# Mutating an antibody Fv against SoxS

The target is the SoxS protein from Hyphomicrobiales: MFHSRSCPWCAAWDRDIGPVYGKTPEGRLLTLRRVDADRSTDGGVRLSRPVDVTPTFVIVACGREVGRITGYPGEDHFWGLLGIEIERLRTTLATKC

The starting Fv, with its heavy (H:) and light (L:) chains each numbered sequentially, is: VH: EVQLQESGPSLVKPSQTLSLTCSVTGDSIKPFDNSWIRKFPGNKLEYMGYINWSDSTYYHPSLKSRISITRDTSKNQYYLQLNSVTTEDTATYYCARGRLSYWGQGTSVTVSS VL: DIVLTQSPATLSVTPGDSVSLSCRASQSVREILHWYQQKSHESPRLLIKYADHRESGIPSRFSGSGSGTDFTLSINSVETEDFGMYFCQQDLELPYTFGGGTKLEIK

Folding the sequences together gives this model.
Amino acid sequence: MFHSRSCPWCAAWDRDIGPVYGKTPEGRLLTLRRVDADRSTDGGVRLSRPVDVTPTFVIVACGREVGRITGYPGEDHFWGLLGIEIERLRTTLATKC
Amino acid sequence: EVQLQESGPSLVKPSQTLSLTCSVTGDSIKPFDNSWIRKFPGNKLEYMGYINWSDSTYYHPSLKSRISITRDTSKNQYYLQLNSVTTEDTATYYCARGRLSYWGQGTSVTVSS
Amino acid sequence: DIVLTQSPATLSVTPGDSVSLSCRASQSVREILHWYQQKSHESPRLLIKYADHRESGIPSRFSGSGSGTDFTLSINSVETEDFGMYFCQQDLELPYTFGGGTKLEIK
């Protein structure tokens, strides 16, 4: 998760999803790492393109971006988008580096 | 605001097919798991199954031979068919979305001759 | 299937009382246990998700606790609007299952 200090949608995600994310099957599959976008442009990840919106959720496999959710569209939509990405990436996420 | 509304017959004869519609307003059904749940007399709830964004389905094992869940994203509706009903299928049927945070009002269905 | 057993089946209380409702799972569901309220002729309403996280718009008198197999819904100072049915639900493992319910009624 790329975030910034003055980001209302980042705060909304932290309110809606943050408290429960680590409990969910999605959160156990895709461990959350936070990146301060004001201090790092790539968070040590080989990005497919720059992150220029916060929040942006980059899905990483083997140190590189394999998927992305740009912005936070609200709680139910976030879970929907994340589910779609996980299904699309099922084989990629199962592959060992 | 998202609203889900069940519709269909309130009375079905044994051996017939129960057909229900969930009509959704205020948001698209497309990115979500779209679920059916029923509540039997005596307050027992059963999760029946879902259809997801890719038209993949899950059905409760006890129902899998007689249940069908389909959707029409252009009408923003999804559907339940339950074949060969018996009196044991008498229940209130609910549609629900995603992680079951949005539910319809429920529709009462009686299976009786 | 994961069986959820709720107790007591019925709880008779006076408004202002504080109560605890129990849900026990036949095997661990970790924290993937949710609580619903259903009043007469209404649809279920999500109260608590993931054992202890209150849904947006739910009064602070509702709280949840537990993990693994033993879970509790607590209502501090029951109000007249709180009477009805309460169900626990797990969605760790398909088929998703519900508890048999606890009826909260006026004494």

All structures and effects on binding here are computed predictions, not measurements.

## Step 1. H:Phe32 to His

In the starting design, our first baseline, H:Phe32 of CDR-H1 packs against the target's Asp76 and His77. With histidine here, predicted binding is preserved, and the baseline stays.

The new ring touches the same residues. H:Pro31 gains contact with target His77 while H:Asp27 loses its hydrogen bond to it, so the changes may offset each other.

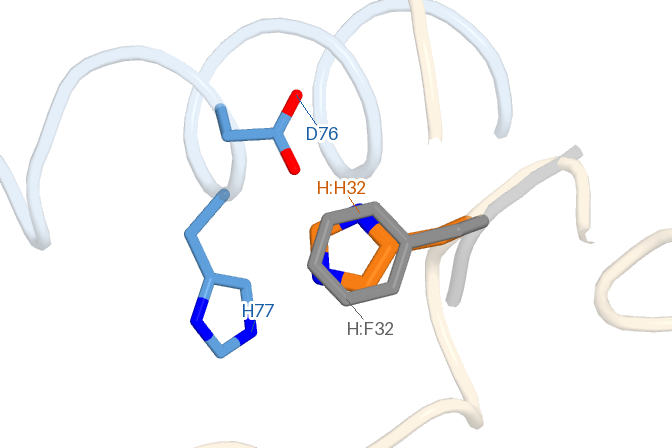
H:Phe32 to His is shown beside target Asp76 and His77, with the old side chain gray, the new one orange and target residues blue. The close-ups each come from a single predicted structure, whose polar contacts are dashed; the description keeps to bonds found in a majority of the models.

## Step 2. H:Trp53 to Tyr and L:Arg30 to Tyr

H:Trp53 in CDR-H2 rests on target Ile84 and Glu87. L:Arg30 in CDR-L1 lies against target Arg28, bringing positive charges together. With both tyrosines in place, the target is predicted to be engaged about as well as by the baseline, and neither is kept.

The packing persists, the like-charge pairing disappears, and L:Glu31 forms a salt bridge with Arg28. The contacts do not explain why this brings no gain.

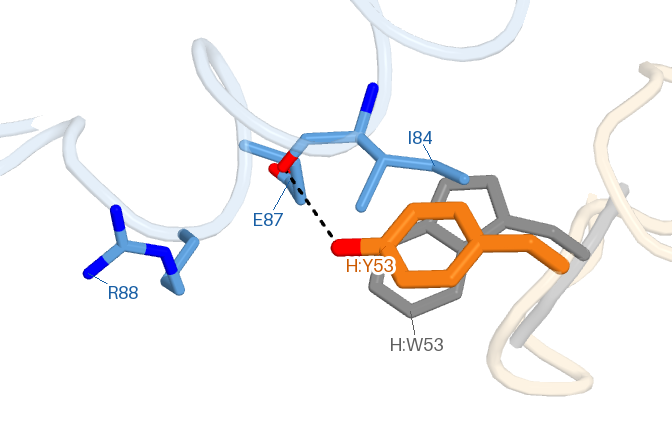
H:Trp53 to Tyr is shown with target Ile84, Glu87 and Arg88.

## Step 3. H:Trp53 to Phe

The tryptophan on target Ile84 and Glu87 now changes alone. Against the target, the variant is predicted to perform on par with the baseline, which stands.

Phenylalanine reaches the same residues, suggesting that neither the full bulk of the indole nor its NH is needed.

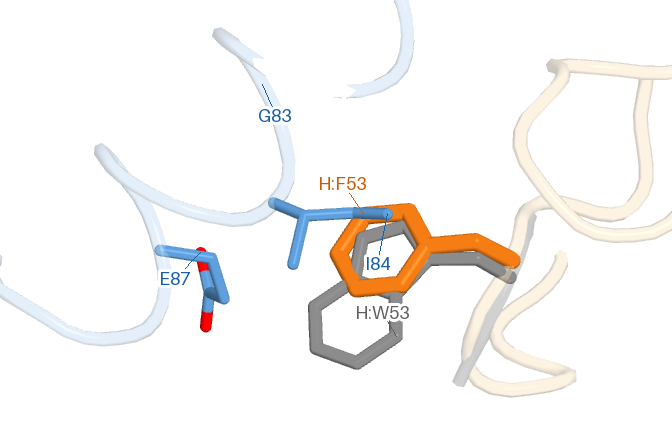
H:Trp53 to Phe appears beside target Gly83, Ile84 and Glu87.

## Step 4. H:Tyr102 to Val

H:Tyr102 in CDR-H3 leans on target Asp76. The valine variant's computed affinity roughly matches the baseline's, and tyrosine stays.

The shorter valine only grazes Asp76, so the ring's packing probably contributes little.

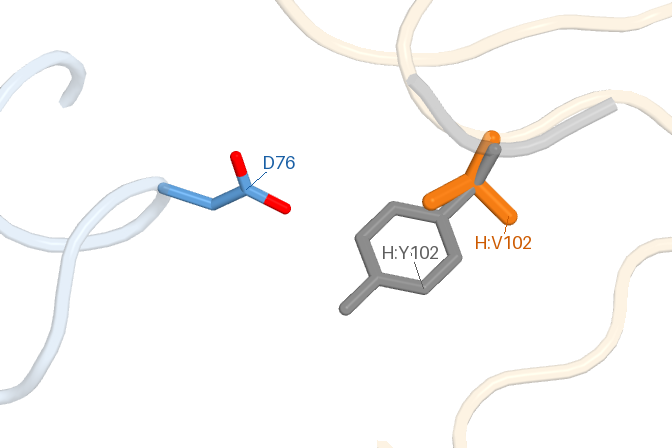
H:Tyr102 to Val is drawn next to target Asp76.

## Step 5. L:Ile32 to Asn and L:His53 to Phe

L:Ile32 in CDR-L1 brushes target Lys23 and Pro25, while L:His53 in CDR-L2 sits on target Pro19 and Val20. The variant's predicted grip loosens sharply, and it is dropped.

It cannot be placed reliably on the target, so there are no new contacts to read. A polar amide replacing isoleucine might unsettle CDR-L1, but this step cannot separate the mutations.

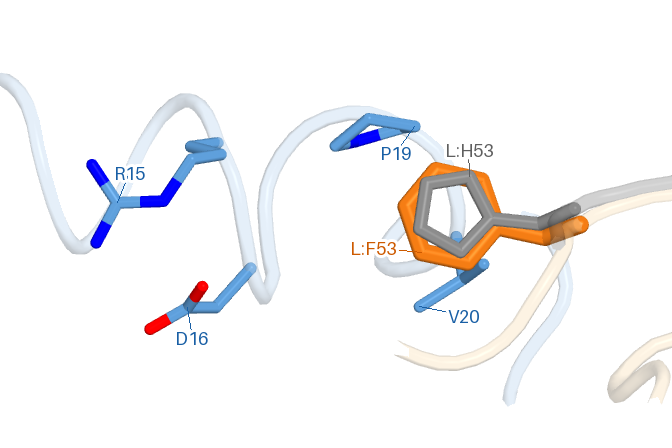
L:His53 to Phe is shown with target Arg15, Asp16, Pro19 and Val20.

## Step 6. H:Phe32 to Trp and L:Ile32 to Tyr

Both side chains grow: H:Phe32 lies on target Asp76 and His77, and L:Ile32 just reaches target Lys23 and Pro25. Predicted binding under this pair is severely impaired, so the baseline holds.

No dependable binding arrangement emerges. Either larger ring might crowd its surroundings. L:Ile32 also changed in step 5, which casts suspicion on that position without isolating it.

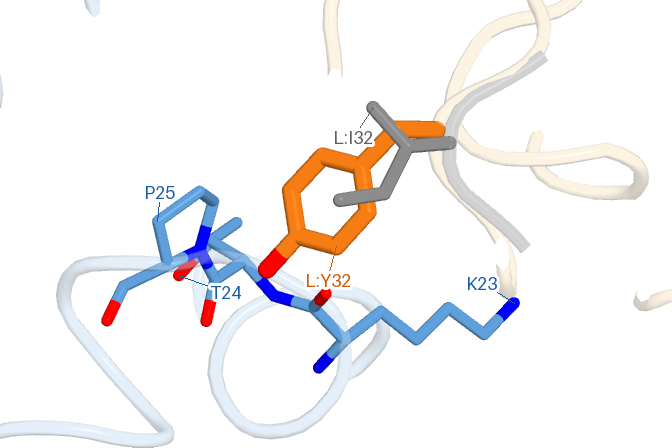
L:Ile32 to Tyr, overlaid on the baseline's pose, is shown near target Lys23, Thr24 and Pro25.

## Step 7. H:Tyr102 to His

We return to the tyrosine lying against target Asp76. With histidine in place, modelled engagement is about as good as the baseline's, and the mutation is not adopted.

Histidine hydrogen-bonds to Asp76. Since tyrosine, valine and histidine fare alike despite different contacts, the position appears tolerant.

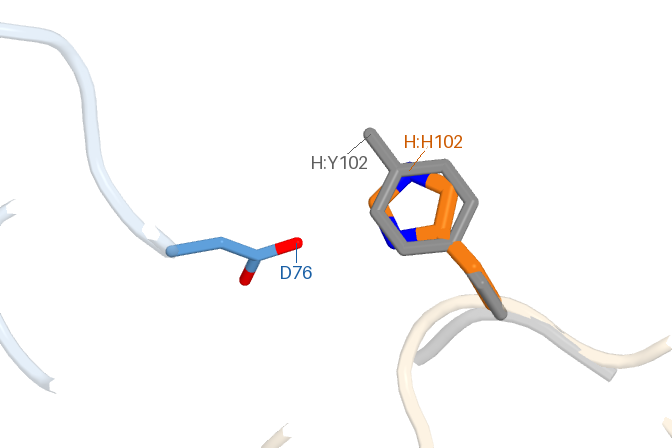
H:Tyr102 to His appears beside target Asp76.

## Step 8. H:Arg99 to Leu and L:Lys49 to Leu

H:Arg99 in CDR-H3 forms a salt bridge with target Glu26 and packs against target Trp79. The framework residue L:Lys49 pairs with target Glu75. The variant is predicted to perform far worse than the baseline and is discarded.

Its placement on the target is uncertain. Leucine cannot compensate a carboxylate's charge, so the lost salt bridges are a likely cause, though each mutation's share is unknown.

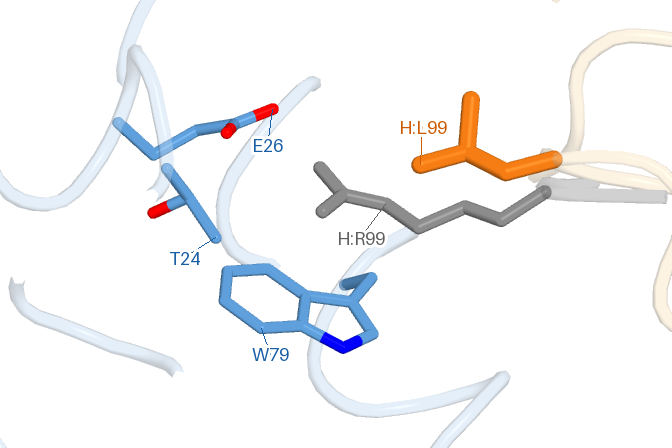
H:Arg99 to Leu, overlaid on the baseline's pose, is shown with target Thr24, Glu26 and Trp79.

## Step 9. H:Arg99 to Lys

The arginine contacting target Glu26 and Trp79 now gives way to another cation. Predicted affinity increases, and this variant becomes the baseline.

Lysine keeps both the salt bridge and the packing, so the contacts alone do not explain the gain. Its compact ammonium group may fit better than the broad guanidinium.

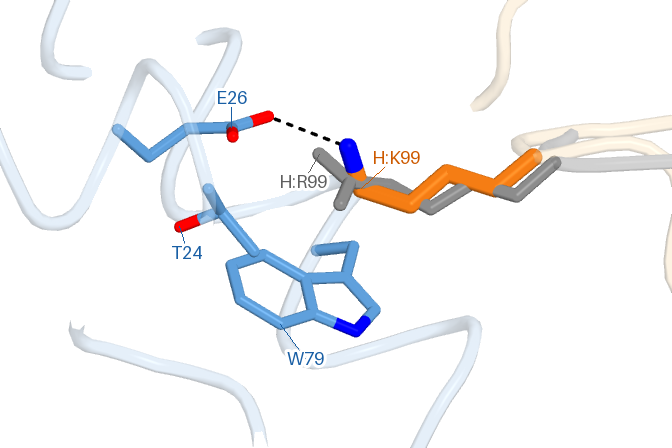
H:Arg99 to Lys is drawn with target Thr24, Glu26 and Trp79.

## Step 10. H:Lys99 to Ile

The new lysine, paired with target Glu26 and resting on Trp79, becomes a branched hydrocarbon. The modelled grip loosens greatly, so lysine stays.

The variant has no trustworthy bound structure. Isoleucine offers Glu26 no partner, and this single mutation suggests that hydrophobicity cannot replace charge here.

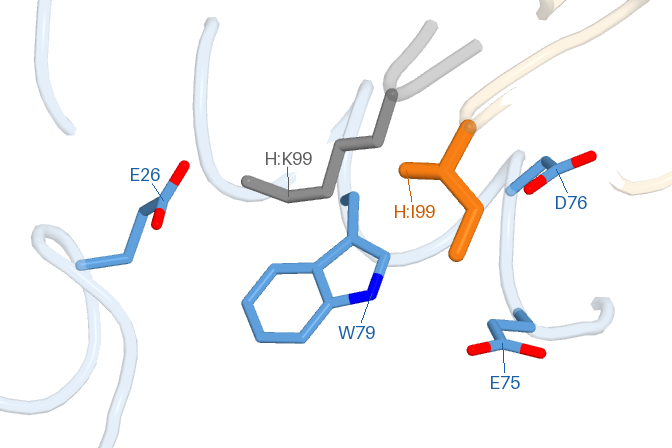
H:Lys99 to Ile is shown among target Glu26, Glu75, Asp76 and Trp79.

## Step 11. H:Phe32 to His and H:Ser54 to Tyr

H:Phe32 touches target Asp76 and His77, whereas H:Ser54 in CDR-H2 has no consistent target contact. Predicted binding under these mutations is impaired, and neither is retained.

Histidine maintains the packing, and tyrosine only skims target Arg88. The histidine was neutral on the earlier baseline in step 1, so the bulky tyrosine is the likelier cause, although a combined effect is possible.

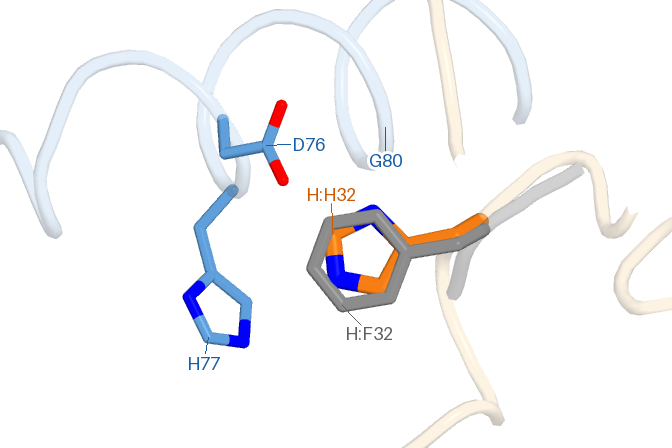
H:Phe32 to His appears with target Asp76, His77 and Gly80.

## Step 12. H:Trp53 to His

In the current baseline, H:Trp53 packs against target Ile84. With histidine in place, the target is predicted to be engaged better, and the mutation joins H:Lys99 in the baseline.

Histidine contacts Ile84 and target Glu87 and hydrogen-bonds to the latter, as H:Ser54 now does too. Phenylalanine and tyrosine packed here earlier without a gain, so the benefit plausibly comes from a compact ring that also permits hydrogen bonding to the carboxylate.

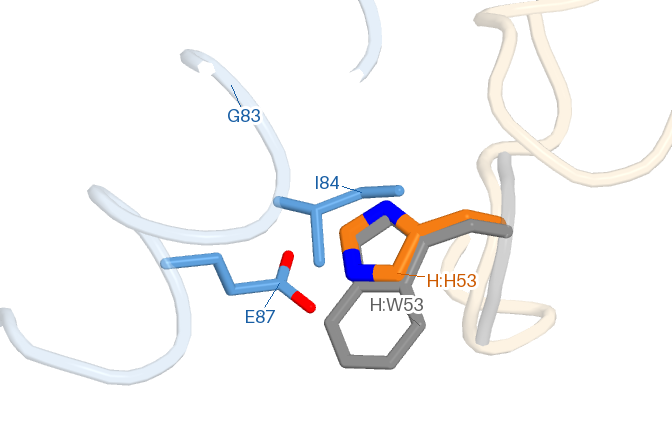
H:Trp53 to His is shown beside target Gly83, Ile84 and Glu87.

## Step 13. H:Lys99 to Tyr

A polar aromatic replaces the lysine that bridges to target Glu26 and lies on Trp79. Against the target, this variant is expected to perform far worse than the baseline, and it is set aside.

Tyrosine still packs against Trp79 and hydrogen-bonds to Glu26, while H:Asn52 loses its hydrogen bond to target Glu87. As in step 10, the missing positive charge probably matters, and a neutral hydroxyl seems a poor substitute.

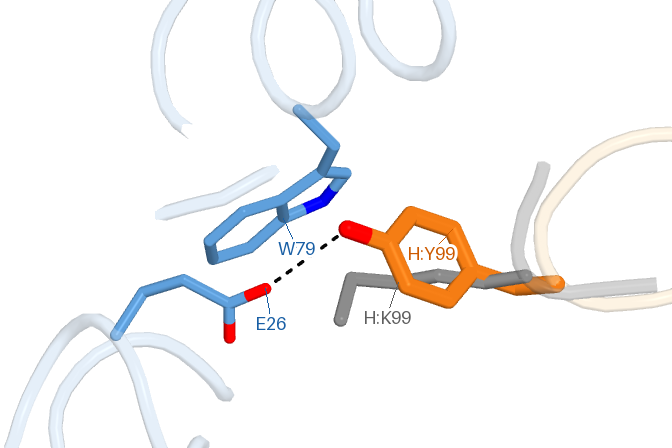
H:Lys99 to Tyr is drawn with target Glu26 and Trp79.

## Step 14. H:Asp27 to Asn

H:Asp27 in CDR-H1 touches and hydrogen-bonds to target His77. The asparagine variant's computed affinity is about level with the baseline's, so aspartate remains.

Asparagine makes no lasting target contact, and H:Ser54 loses its bond to target Glu87, while H:Pro31 settles against His77. Either that packing compensates or the lost bonds are worth little.

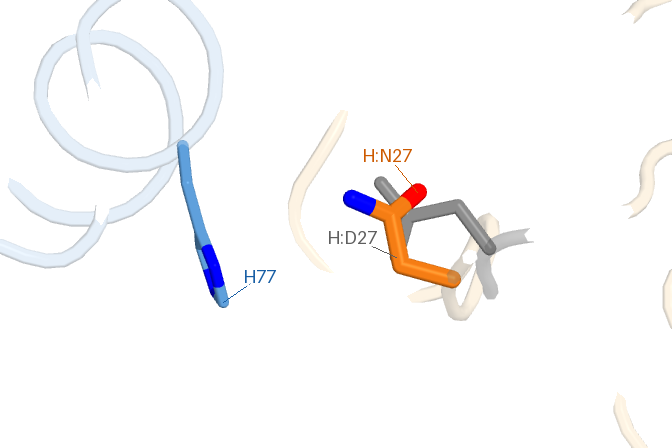
H:Asp27 to Asn appears near target His77.

## Step 15. H:Ser101 to Val

H:Ser101 in CDR-H3 makes only slight contact with target Asp76 in this baseline. With valine, the predicted grip neither tightens nor loosens appreciably, and serine is kept.

Valine's contact is similarly marginal, which may be why exchanging polar for nonpolar matters so little.

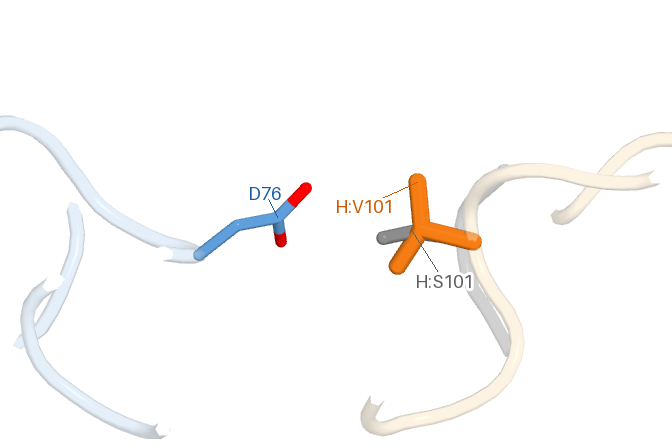
H:Ser101 to Val is shown next to target Asp76.

## Step 16. H:Asn52 to Ser and L:Asp52 to Thr

H:Asn52 in CDR-H2 hydrogen-bonds to target Glu87, and L:Asp52 in CDR-L2 forms a salt bridge with target Lys23. Modelled binding under this pair is heavily impaired, leaving the baseline unchanged.

The shorter serine loses steady contact with the target, and threonine offers Lys23 only a hydrogen bond. Either weakened interaction, or both, could account for the drop.

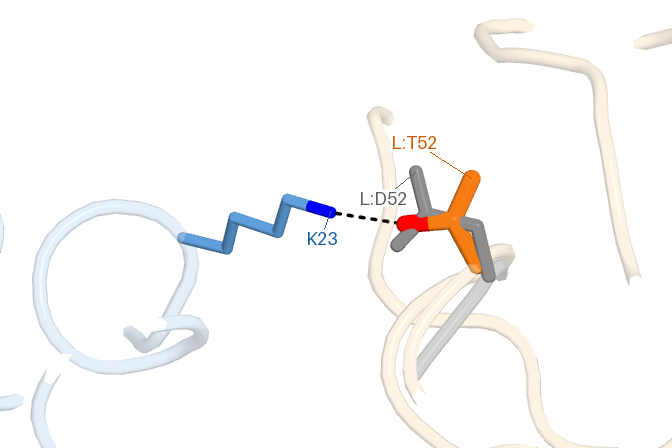
L:Asp52 to Thr is drawn beside target Lys23.

## Step 17. H:Pro31 to Ile and L:His53 to Phe

H:Pro31 in CDR-H1 lightly touches target His77, Gly80 and Ile84, and L:His53 rests on target Pro19 and Val20. With both mutations in place, the target is predicted to be engaged better than by the baseline, and both are kept.

Isoleucine packs along the target helix at His77, Leu81 and Ile84, while phenylalanine covers Pro19 and Val20 with a less polar ring. Either could improve hydrophobic burial, and neither is tested alone. The presence of L:Phe53 here also points to L:Ile32 to Asn as the likelier problem in step 5.

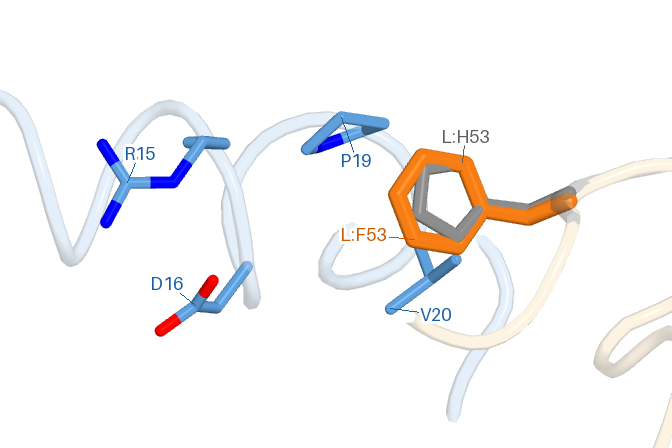
L:His53 to Phe appears with target Arg15, Asp16, Pro19 and Val20.

## The resulting design

The best design carries H:Pro31 to Ile, H:Trp53 to His, H:Arg99 to Lys and L:His53 to Phe. It is predicted to bind far better than the start, with a confidently modelled interface.

Its sequence is: VH: EVQLQESGPSLVKPSQTLSLTCSVTGDSIKIFDNSWIRKFPGNKLEYMGYINHSDSTYYHPSLKSRISITRDTSKNQYYLQLNSVTTEDTATYYCARGKLSYWGQGTSVTVSS VL: DIVLTQSPATLSVTPGDSVSLSCRASQSVREILHWYQQKSHESPRLLIKYADFRESGIPSRFSGSGSGTDFTLSINSVETEDFGMYFCQQDLELPYTFGGGTKLEIK

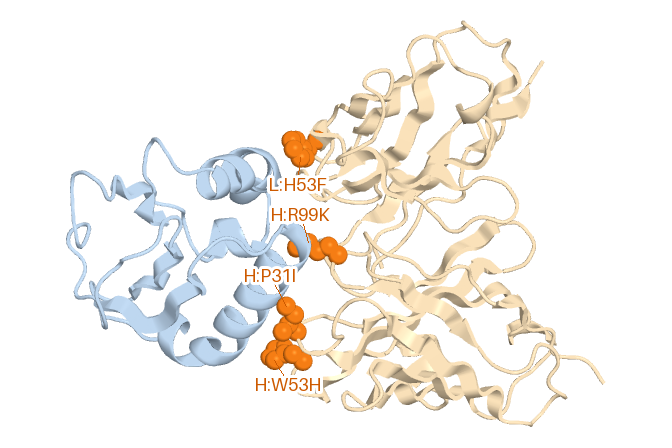
The final complex is shown with SoxS pale blue, the Fv pale orange and side chains that differ from the start as orange spheres.

## What SoxS wants from a binder

Most clearly, the predictions favor a cation at H:99, facing target Glu26 and Trp79, with lysine ahead of arginine. They also favor histidine at H:53, which packs against target Ile84 and joins H:Asn52 and H:Ser54 in hydrogen bonding to Glu87.

On the weaker evidence of paired mutations, they favor keeping H:Asn52, L:Lys49 opposite target Glu75, and L:Asp52 opposite target Lys23. The same caution applies to the nonpolar H:Ile31 on target His77, Leu81 and Ile84, and L:Phe53 on target Pro19 and Val20. H:Arg97, bridging to target Asp76, and L:Tyr50, against target Val20, Lys23 and Thr24, also form part of the interface but are untested.

H:27, H:101 and H:102 tolerate the substitutions tried without gaining from them, as does H:32 with histidine alone. The predictions argue against neutral residues at H:99 and, less certainly, against replacing L:Ile32 or putting a bulky ring at H:54.